# An antibody Fv against UPF0382 membrane protein C1782.12c

The target is the eukaryotic UPF0382 membrane protein C1782.12c, or possibly one domain of it.

Target sequence: MTIWNVAALTGLLSVGLGAYGSHGLQKRVQDPHLLKSWSTACTYLMFHSLATMAVSLHPVYGKSRWTGPLLITGSCLFSGTIYGLCLLPKGHSLRRILGPLTPIGGLVMLTGWATMLV

The site is mostly helical. It includes a polar stretch from Q30 to T40, a basic patch around K90, R95 and R96, and a largely nonpolar surface from G99 to L107.

Starting Fv: VH: QVHLVQSGAEVKEPGSSVTVSCKASGGSFLLLIISWVRQAPGQGLEWMGGIFPLFGLATSAQRFQGRVTFTADESTTTVYMDLSSLRSDDTAVYYCARDLDVYEYYDFKLSFGALDSWGQGTLVTVSS VL: EIVMTQSPATLSLSSGERATLSCRASRSVYTNLAWYQQKPGQAPRLLIYDASERATGFSARFAGSGSGTEFTLTISSLQSEDSAIYYCQQYYPESPPTFGQGTKVEIK

The two are predicted to dock like this:
Amino acid sequence: MTIWNVAALTGLLSVGLGAYGSHGLQKRVQDPHLLKSWSTACTYLMFHSLATMAVSLHPVYGKSRWTGPLLITGSCLFSGTIYGLCLLPKGHSLRRILGPLTPIGGLVMLTGWATMLV
Amino acid sequence: QVHLVQSGAEVKEPGSSVTVSCKASGGSFLLLIISWVRQAPGQGLEWMGGIFPLFGLATSAQRFQGRVTFTADESTTTVYMDLSSLRSDDTAVYYCARDLDVYEYYDFKLSFGALDSWGQGTLVTVSS
Amino acid sequence: EIVMTQSPATLSLSSGERATLSCRASRSVYTNLAWYQQKPGQAPRLLIYDASERATGFSARFAGSGSGTEFTLTISSLQSEDSAIYYCQQYYPESPPTFGQGTKVEIK
Repeated sequence: MTIWNVAALTGLLSVGLGAYGSHGLQKRVQDPHLLKSWSTACTYLMFHSLATMAVSLHPVYGKSRWTGPLLITGSCLFSGTIYGLCLLPKGHSLRRILGPLTPIGGLVMLTGWATMLV
Repeated sequence: QVHLVQSGAEVKEPGSSVTVSCKASGGSFLLLIISWVRQAPGQGLEWMGGIFPLFGLATSAQRFQGRVTFTADESTTTVYMDLSSLRSDDTAVYYCARDLDVYEYYDFKLSFGALDSWGQGTLVTVSS
Repeated sequence: EIVMTQSPATLSLSSGERATLSCRASRSVYTNLAWYQQKPGQAPRLLIYDASERATGFSARFAGSGSGTEFTLTISSLQSEDSAIYYCQQYYPESPPTFGQGTKVEIK
């Protein structure tokens, strides 16, 4: 599966999960904090889907073994853990792992962007 | 299960400092969120702040800012509360307690929830 | 800061009666509310979290309800071991945690 196709998939997931956040999730969750977190996750996933597509077409960074994979892996980790935290009940043991992974995903994304400055 | 064992009672002079330790066992120390709550004799509960050791993130209640510091030592799985410039109204039982919730991304801020495991408490008496 | 107000201050009932404790928040905390039981000389114990979820080690006699600003703890058949002070606590993410002043439950 090419990195273009992976980015297209994450873009598709961002749209689908955004629609769920606007309609389905609101039936389960009334807390605006959770709804805002879900929206943030969709925004970051979509932006990095687009960033990865752009990288795949770049004459230099499209050949990089680091830039595209860091952007997509970081955004999937960041947004994926937020989705999990929004859906898992408080007290669930998996949340203790997902919580710290969110900012780690952020650092992976940051690193991906930084590779284009060197 | 997380178990929290605190250091022993202390008697202090006004203007001095106290350090209360809280040793955690039964869990991944770096992933714990530990809150500090105090209770003056015959009074209710007051949240003082908390710490998440993995990222070194600590937050104190505004009332205690400038006077309280929270630190953690991974090698001994112990968190510390340092309260300075002690006054007679700081006489209280100080509890550490493990947060039921977890670290969540809110602009790199700690989120605090319900407290599901409590230490035995440490009485700090500030003599007049 | 979100102020938590509990009522009544003291609840004196006979064994077997239903105890009803109230907790009111100064603004909506949604379901981010916990109840604690504290017996003399002991640390508090988590009793209810998320307004209605019972903590491990407490019988079904304890039930929490409510959302938003109004919350209730109900003890359906009061036992002698339930004599304690009960505190509510909010933990809405954008505010520091705060506790109510407590309700003392005692057996006549």

Binder residues are labelled heavy or light and numbered sequentially along each chain; unlabelled residues are the target's. All structures and outcomes here are unverified predictions from a structural model.

## Heavy CDR3 and the light framework

Note re heavy V102->Y: it is predicted to leave affinity about as it is. The valine rests against R95 and R96, whereas the tyrosine lies over G99. Contacts appear elsewhere, including a hydrogen bond from light N32 to D31, but the trade seems even and the starting Fv remains the working design.

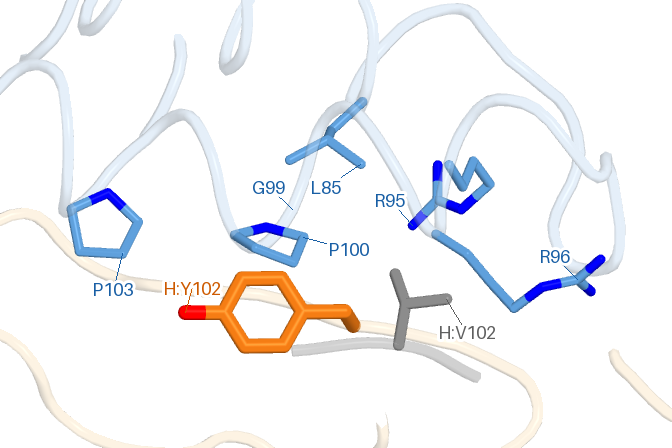
Heavy V102->Y near R95, R96 and G99, with the old side chain gray, the new one orange and target residues blue. Throughout, dashed lines are the polar contacts of just the one model drawn; the text goes by what most predictions agree on, which may be fewer bonds.

The light Y49->R variant is predicted to be a weaker binder than the working design. This framework tyrosine only grazes K90. Arginine would bring a positive charge near that lysine, but the variant has no reliable pose against which to check this explanation.

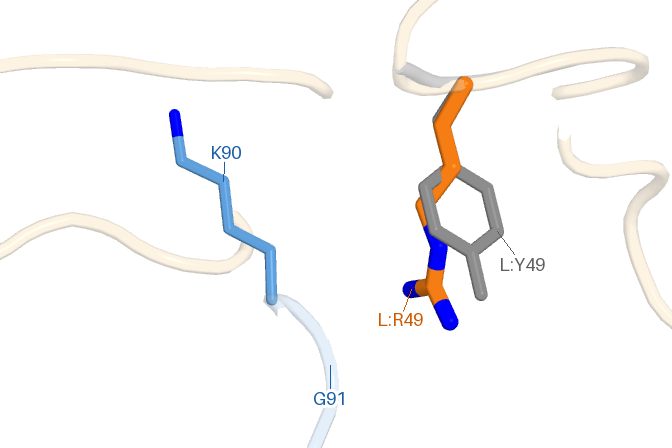
Light Y49->R beside K90 and G91, with the variant laid onto the earlier pose.

If heavy Y106->M is introduced, binding is expected to stay about the same. The tyrosine sits against H33 and the methionine against S37, while heavy E104 gains a hydrogen bond to H33. The ring appears dispensable, though the replacement offers no advantage and is not kept.

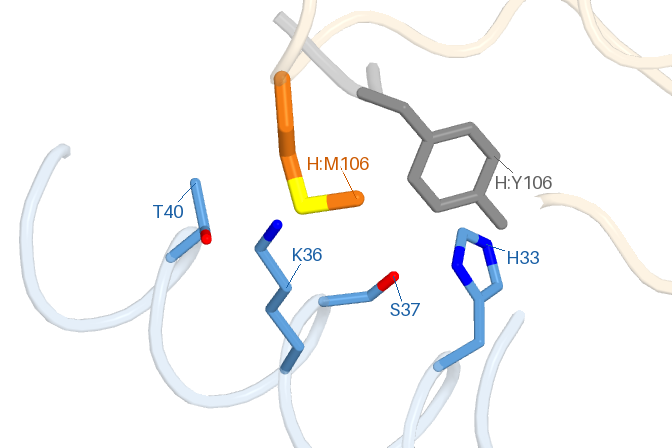
Heavy Y106->M near H33, S37 and T40, with the old binder laid onto the new pose.

The binder with heavy D101->N is predicted to bind about as avidly as the working design. Removing the charge costs the salt bridge to R95, leaving the asparagine just brushing R96, and heavy Y105 leaves F78. The salt bridge may be worth little overall, as is common for exposed ion pairs. The aspartate stays.

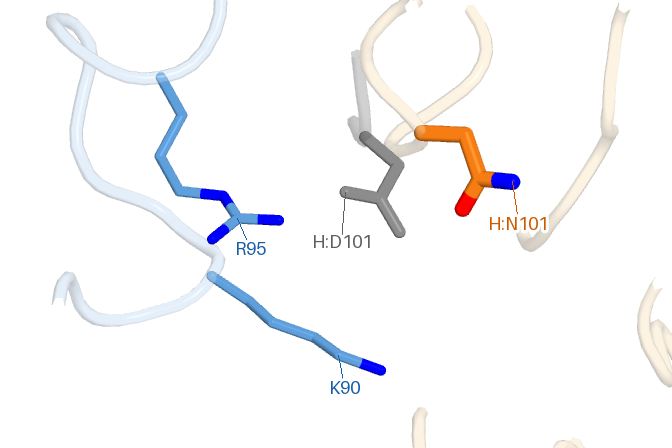
Heavy D101->N beside K90 and R95.

My read of the prediction for heavy Y103->M: probably no real difference. Both side chains lie against P103, suggesting that either nonpolar surface serves. New hydrogen bonds from heavy E104 to H33 and light N32 to D31 bring no evident benefit, and the working design is unchanged.

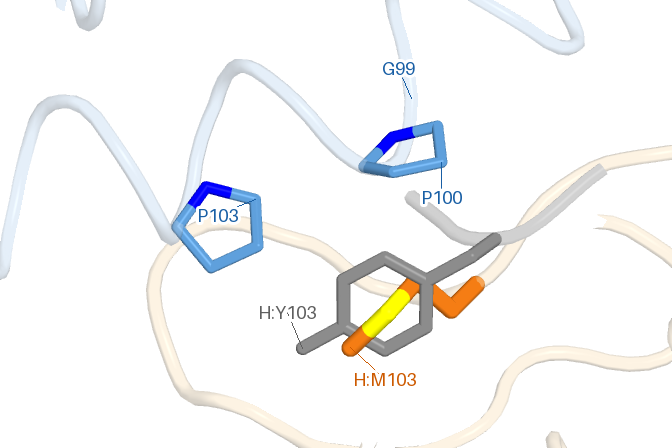
Heavy Y103->M near G99, P100 and P103.

## Around R95, R96 and P100

Note re heavy F55->Y/V102->M: the pair improves predicted affinity. Heavy F55, in CDR2, touches P103; tyrosine keeps that contact, adds P100 and hydrogen-bonds to the P100 backbone. Methionine retains the valine's contacts with R95 and R96, reaches P100 and makes a backbone hydrogen bond to R95.

Nearby contacts rearrange, with heavy L31 leaving P100, heavy Y103 leaving P103 and heavy Y105 moving from F78 to G99. This design alone cannot divide the credit between the replacements. Both enter the working design.

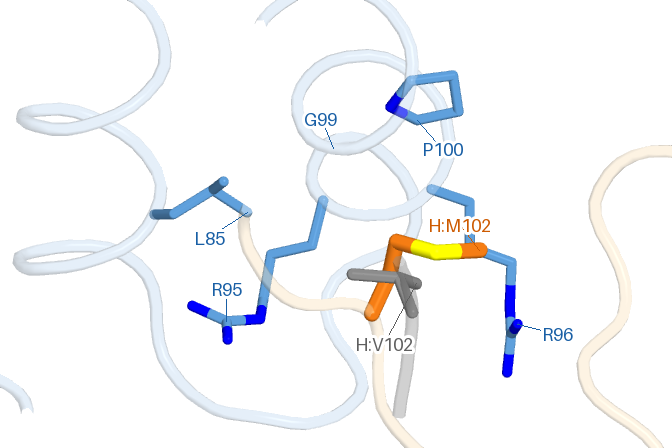
Heavy V102->M among L85, R95, R96, G99 and P100.

## The CDR1 loops and the K90 edge

The heavy L32->P/light N32->R variant is a weaker binder in the model. Heavy L32 only skims R96, and proline makes no consistent contact. Light N32 hydrogen-bonds to both D31 and K90, while arginine forms a salt bridge with D31 but sits close to the like charge of K90. The pose shifts, losing the hydrogen bonds from heavy Y55 to P100 and heavy D99 to R96. Charge repulsion or a proline-constrained loop could be responsible, and neither replacement is kept.

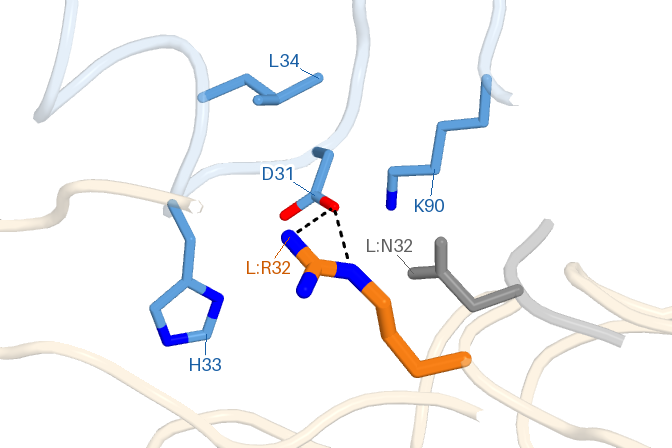
Light N32->R near D31, H33 and K90.

If light Y49->I is introduced, binding is predicted to weaken. Isoleucine touches G91 in place of the tyrosine's glancing contact with K90. Meanwhile heavy L100 loses G91, and both heavy D99 and L100 lose backbone hydrogen bonds to R96. Since arginine also fares worse here, the tyrosine may help position heavy CDR3, and it stays.

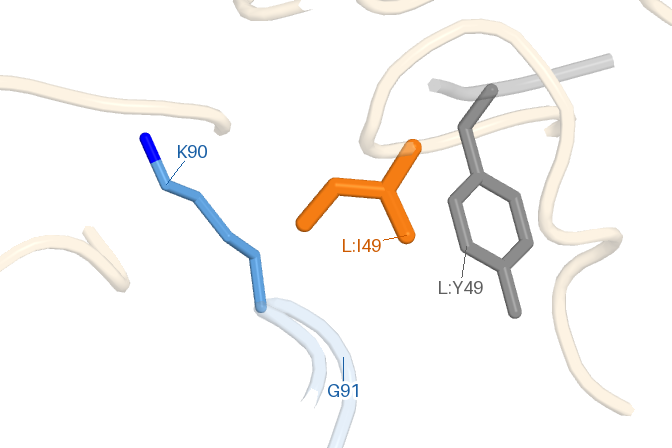
Light Y49->I beside K90 and G91.

The binder with light Y30->D is expected to bind far less avidly than the working design. The tyrosine lies against P32, a favorable pairing of aromatic and proline rings. Aspartate removes that surface and would put a negative charge near D31. With no dependable pose for the variant, both explanations are tentative; the tyrosine is retained.

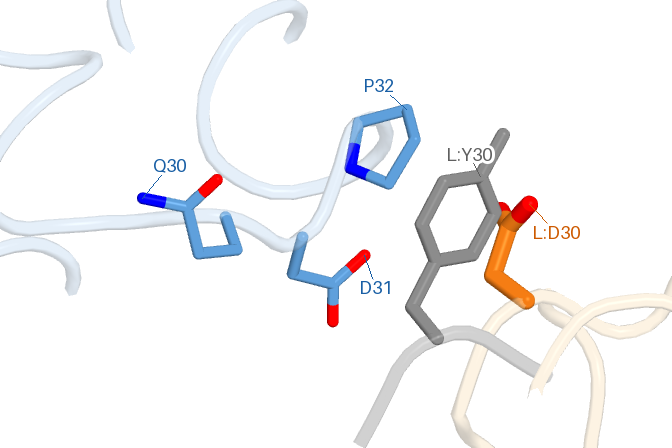
Light Y30->D near Q30, D31 and P32.

My read on heavy L31->T: probably a loss in predicted affinity. The leucine makes a backbone hydrogen bond to R96, which gives way to a contact between threonine and P100. The β-branched side chain may seat the loop differently, so leucine stays.

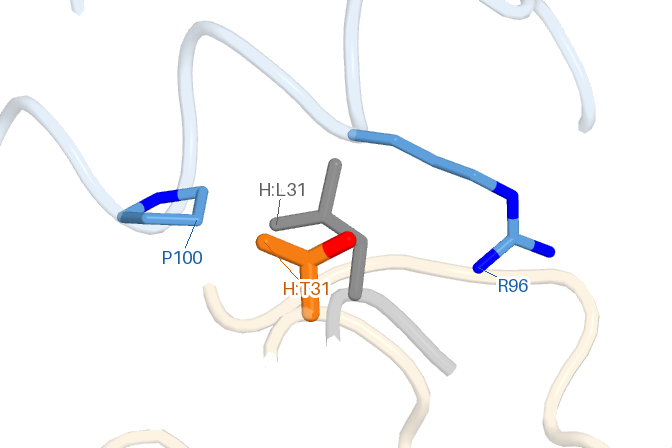
Heavy L31->T beside R96 and P100.

Note re heavy L100->Y: it is predicted to improve affinity. Tyrosine preserves the leucine's contact with G91 and its backbone hydrogen bond to R96, and also extends to K90. Heavy D101 now touches G91 too. A broad ring against the lysine's hydrocarbon stem plausibly outweighs the loss of the salt bridge between light D50 and K90. Heavy Y100 joins the working design.

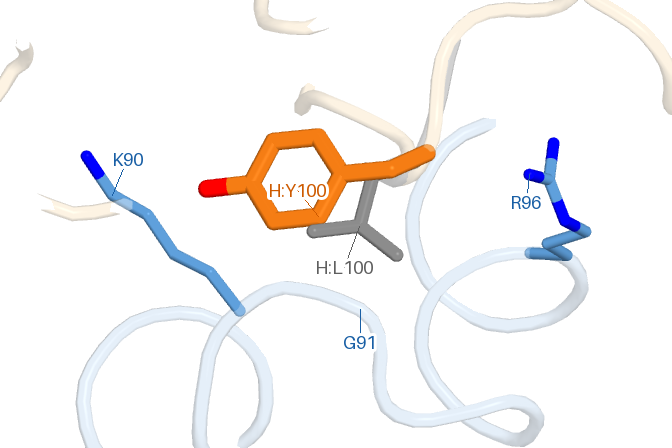
Heavy L100->Y with K90, G91 and R96.

The heavy L32->R/I33->P variant is predicted to be a far weaker binder and is set aside. Both original residues lie at the fringe of R96, and the model cannot place the variant with confidence. Arginine may repel R96, or proline may distort the end of CDR1; their effects cannot be separated.

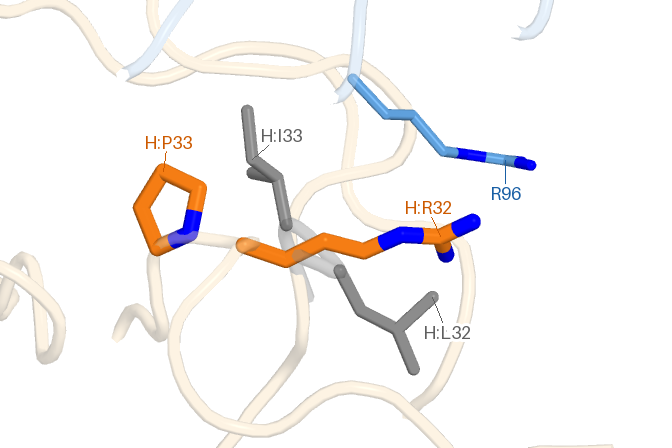
Heavy L32->R/I33->P near R96.

## Heavy CDR3 and CDR2 along the R95–P103 surface

If heavy M102->I is introduced, the model expects binding to weaken. Isoleucine still meets R95 and R96, but lacks the methionine's P100 contact and backbone hydrogen bond to R95. Heavy E104 also loses its hydrogen bonds to H33 and S37. The contacts resemble those of the original valine, suggesting that β-branched residues fall short of P100.

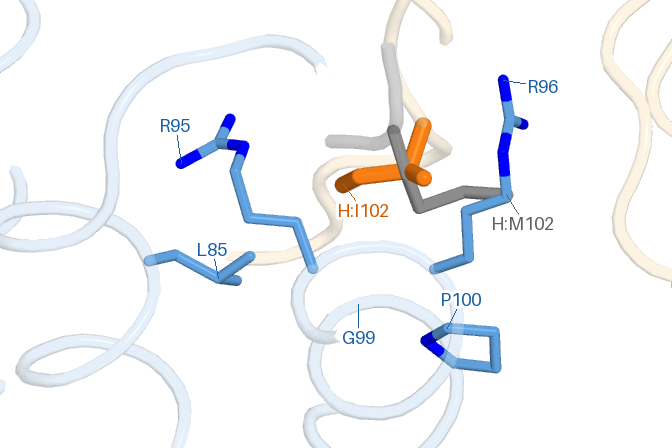
Heavy M102->I among R95, R96 and P100.

The binder with heavy M102->G should bind far less avidly than the working design, by the model's estimate. Glycine offers only a backbone hydrogen bond to R96 in place of the methionine's fit against R95, R96 and P100. Heavy Y103 finds D31, L34 and L85, but heavy Y55 loses P103, heavy Y100 loses K90 and heavy D101 loses G91. The side chain probably anchors the loop as well as filling space, and methionine stays.

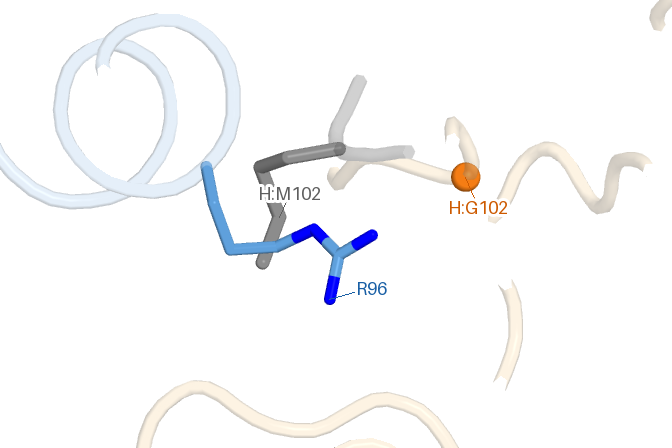
Heavy M102->G beside R96, with the old binder laid onto the new pose.

My read on heavy Y105->M: probably a gain in predicted affinity. Tyrosine covers G99 and P103, whereas methionine lies against P100 and P103. Its flexible chain may follow the two proline rings more closely, enough to offset heavy L54 leaving P100 and heavy Y55 leaving P103. The replacement is carried forward.

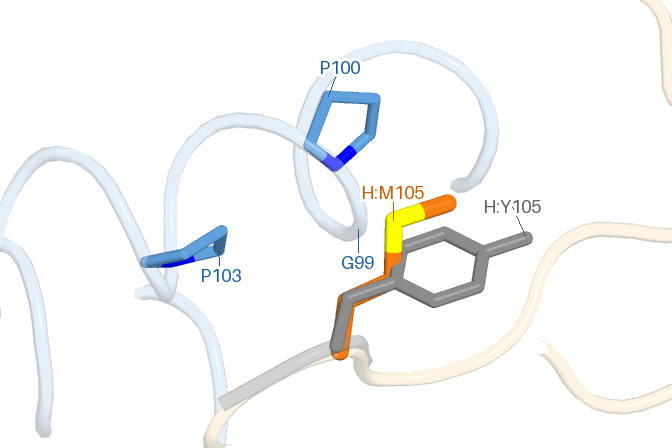
Heavy Y105->M against G99, P100 and P103.

Note re heavy Y55->F: this reversion leaves predicted affinity about as it is. Phenylalanine gives up the hydrogen bond to the P100 backbone but touches P100, P103 and I104, and heavy L54 returns to P100. The hydroxyl thus seems optional in this background, which points to heavy M102 as the likelier source of the earlier paired gain. The working design keeps tyrosine.

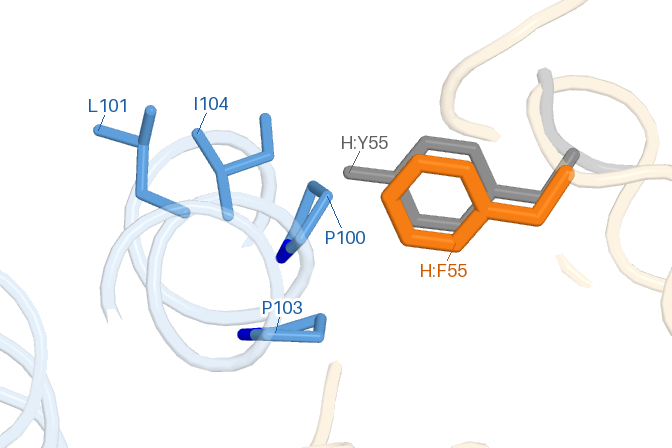
Heavy Y55->F near P100, P103 and I104.

## The interface as a whole

The best design overall carries heavy F55->Y/L100->Y/V102->M/Y105->M with the light chain unchanged. It is predicted to bind far better than the starting Fv, and its interface is modelled with confidence.

Final Fv: VH: QVHLVQSGAEVKEPGSSVTVSCKASGGSFLLLIISWVRQAPGQGLEWMGGIFPLYGLATSAQRFQGRVTFTADESTTTVYMDLSSLRSDDTAVYYCARDYDMYEMYDFKLSFGALDSWGQGTLVTVSS VL: EIVMTQSPATLSLSSGERATLSCRASRSVYTNLAWYQQKPGQAPRLLIYDASERATGFSARFAGSGSGTEFTLTISSLQSEDSAIYYCQQYYPESPPTFGQGTKVEIK

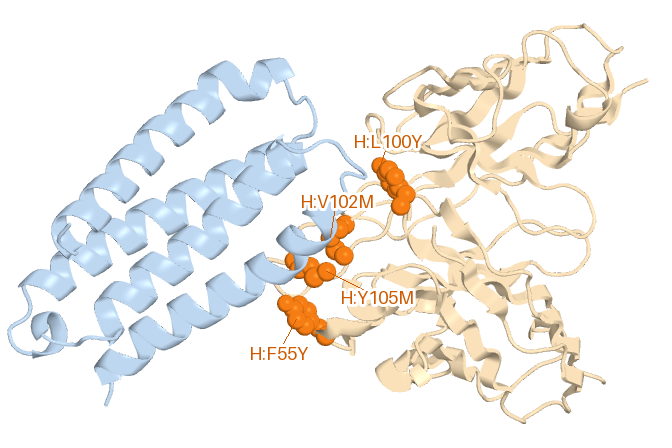
The final complex, with the target pale blue, the binder pale orange and side chains that differ from the start as orange spheres.

The predictions favor a binder that covers K90 through P103 with heavy CDR3. They favor tyrosine at heavy 100, against K90 and G91, and the long, flexible chain of methionine at heavy 102 and 105, together spanning R95, R96, P100 and P103. Either aromatic ring tried at heavy 55 serves against P100. Backbone hydrogen bonds from heavy L31, D99 and Y100 to R96 appear worth preserving, as do light Y30 against P32 and light Y49 near K90.

Heavy 103 and 106 tolerate methionine, and heavy 101 tolerates losing its charge, at least in the starting background. The predictions disfavor glycine or β-branched residues at heavy 102, threonine at heavy 31, aspartate at light 30, and arginine or isoleucine at light 49. Arginine near the basic patch and proline in heavy CDR1 also warrant caution, though the proline was only tried alongside an arginine.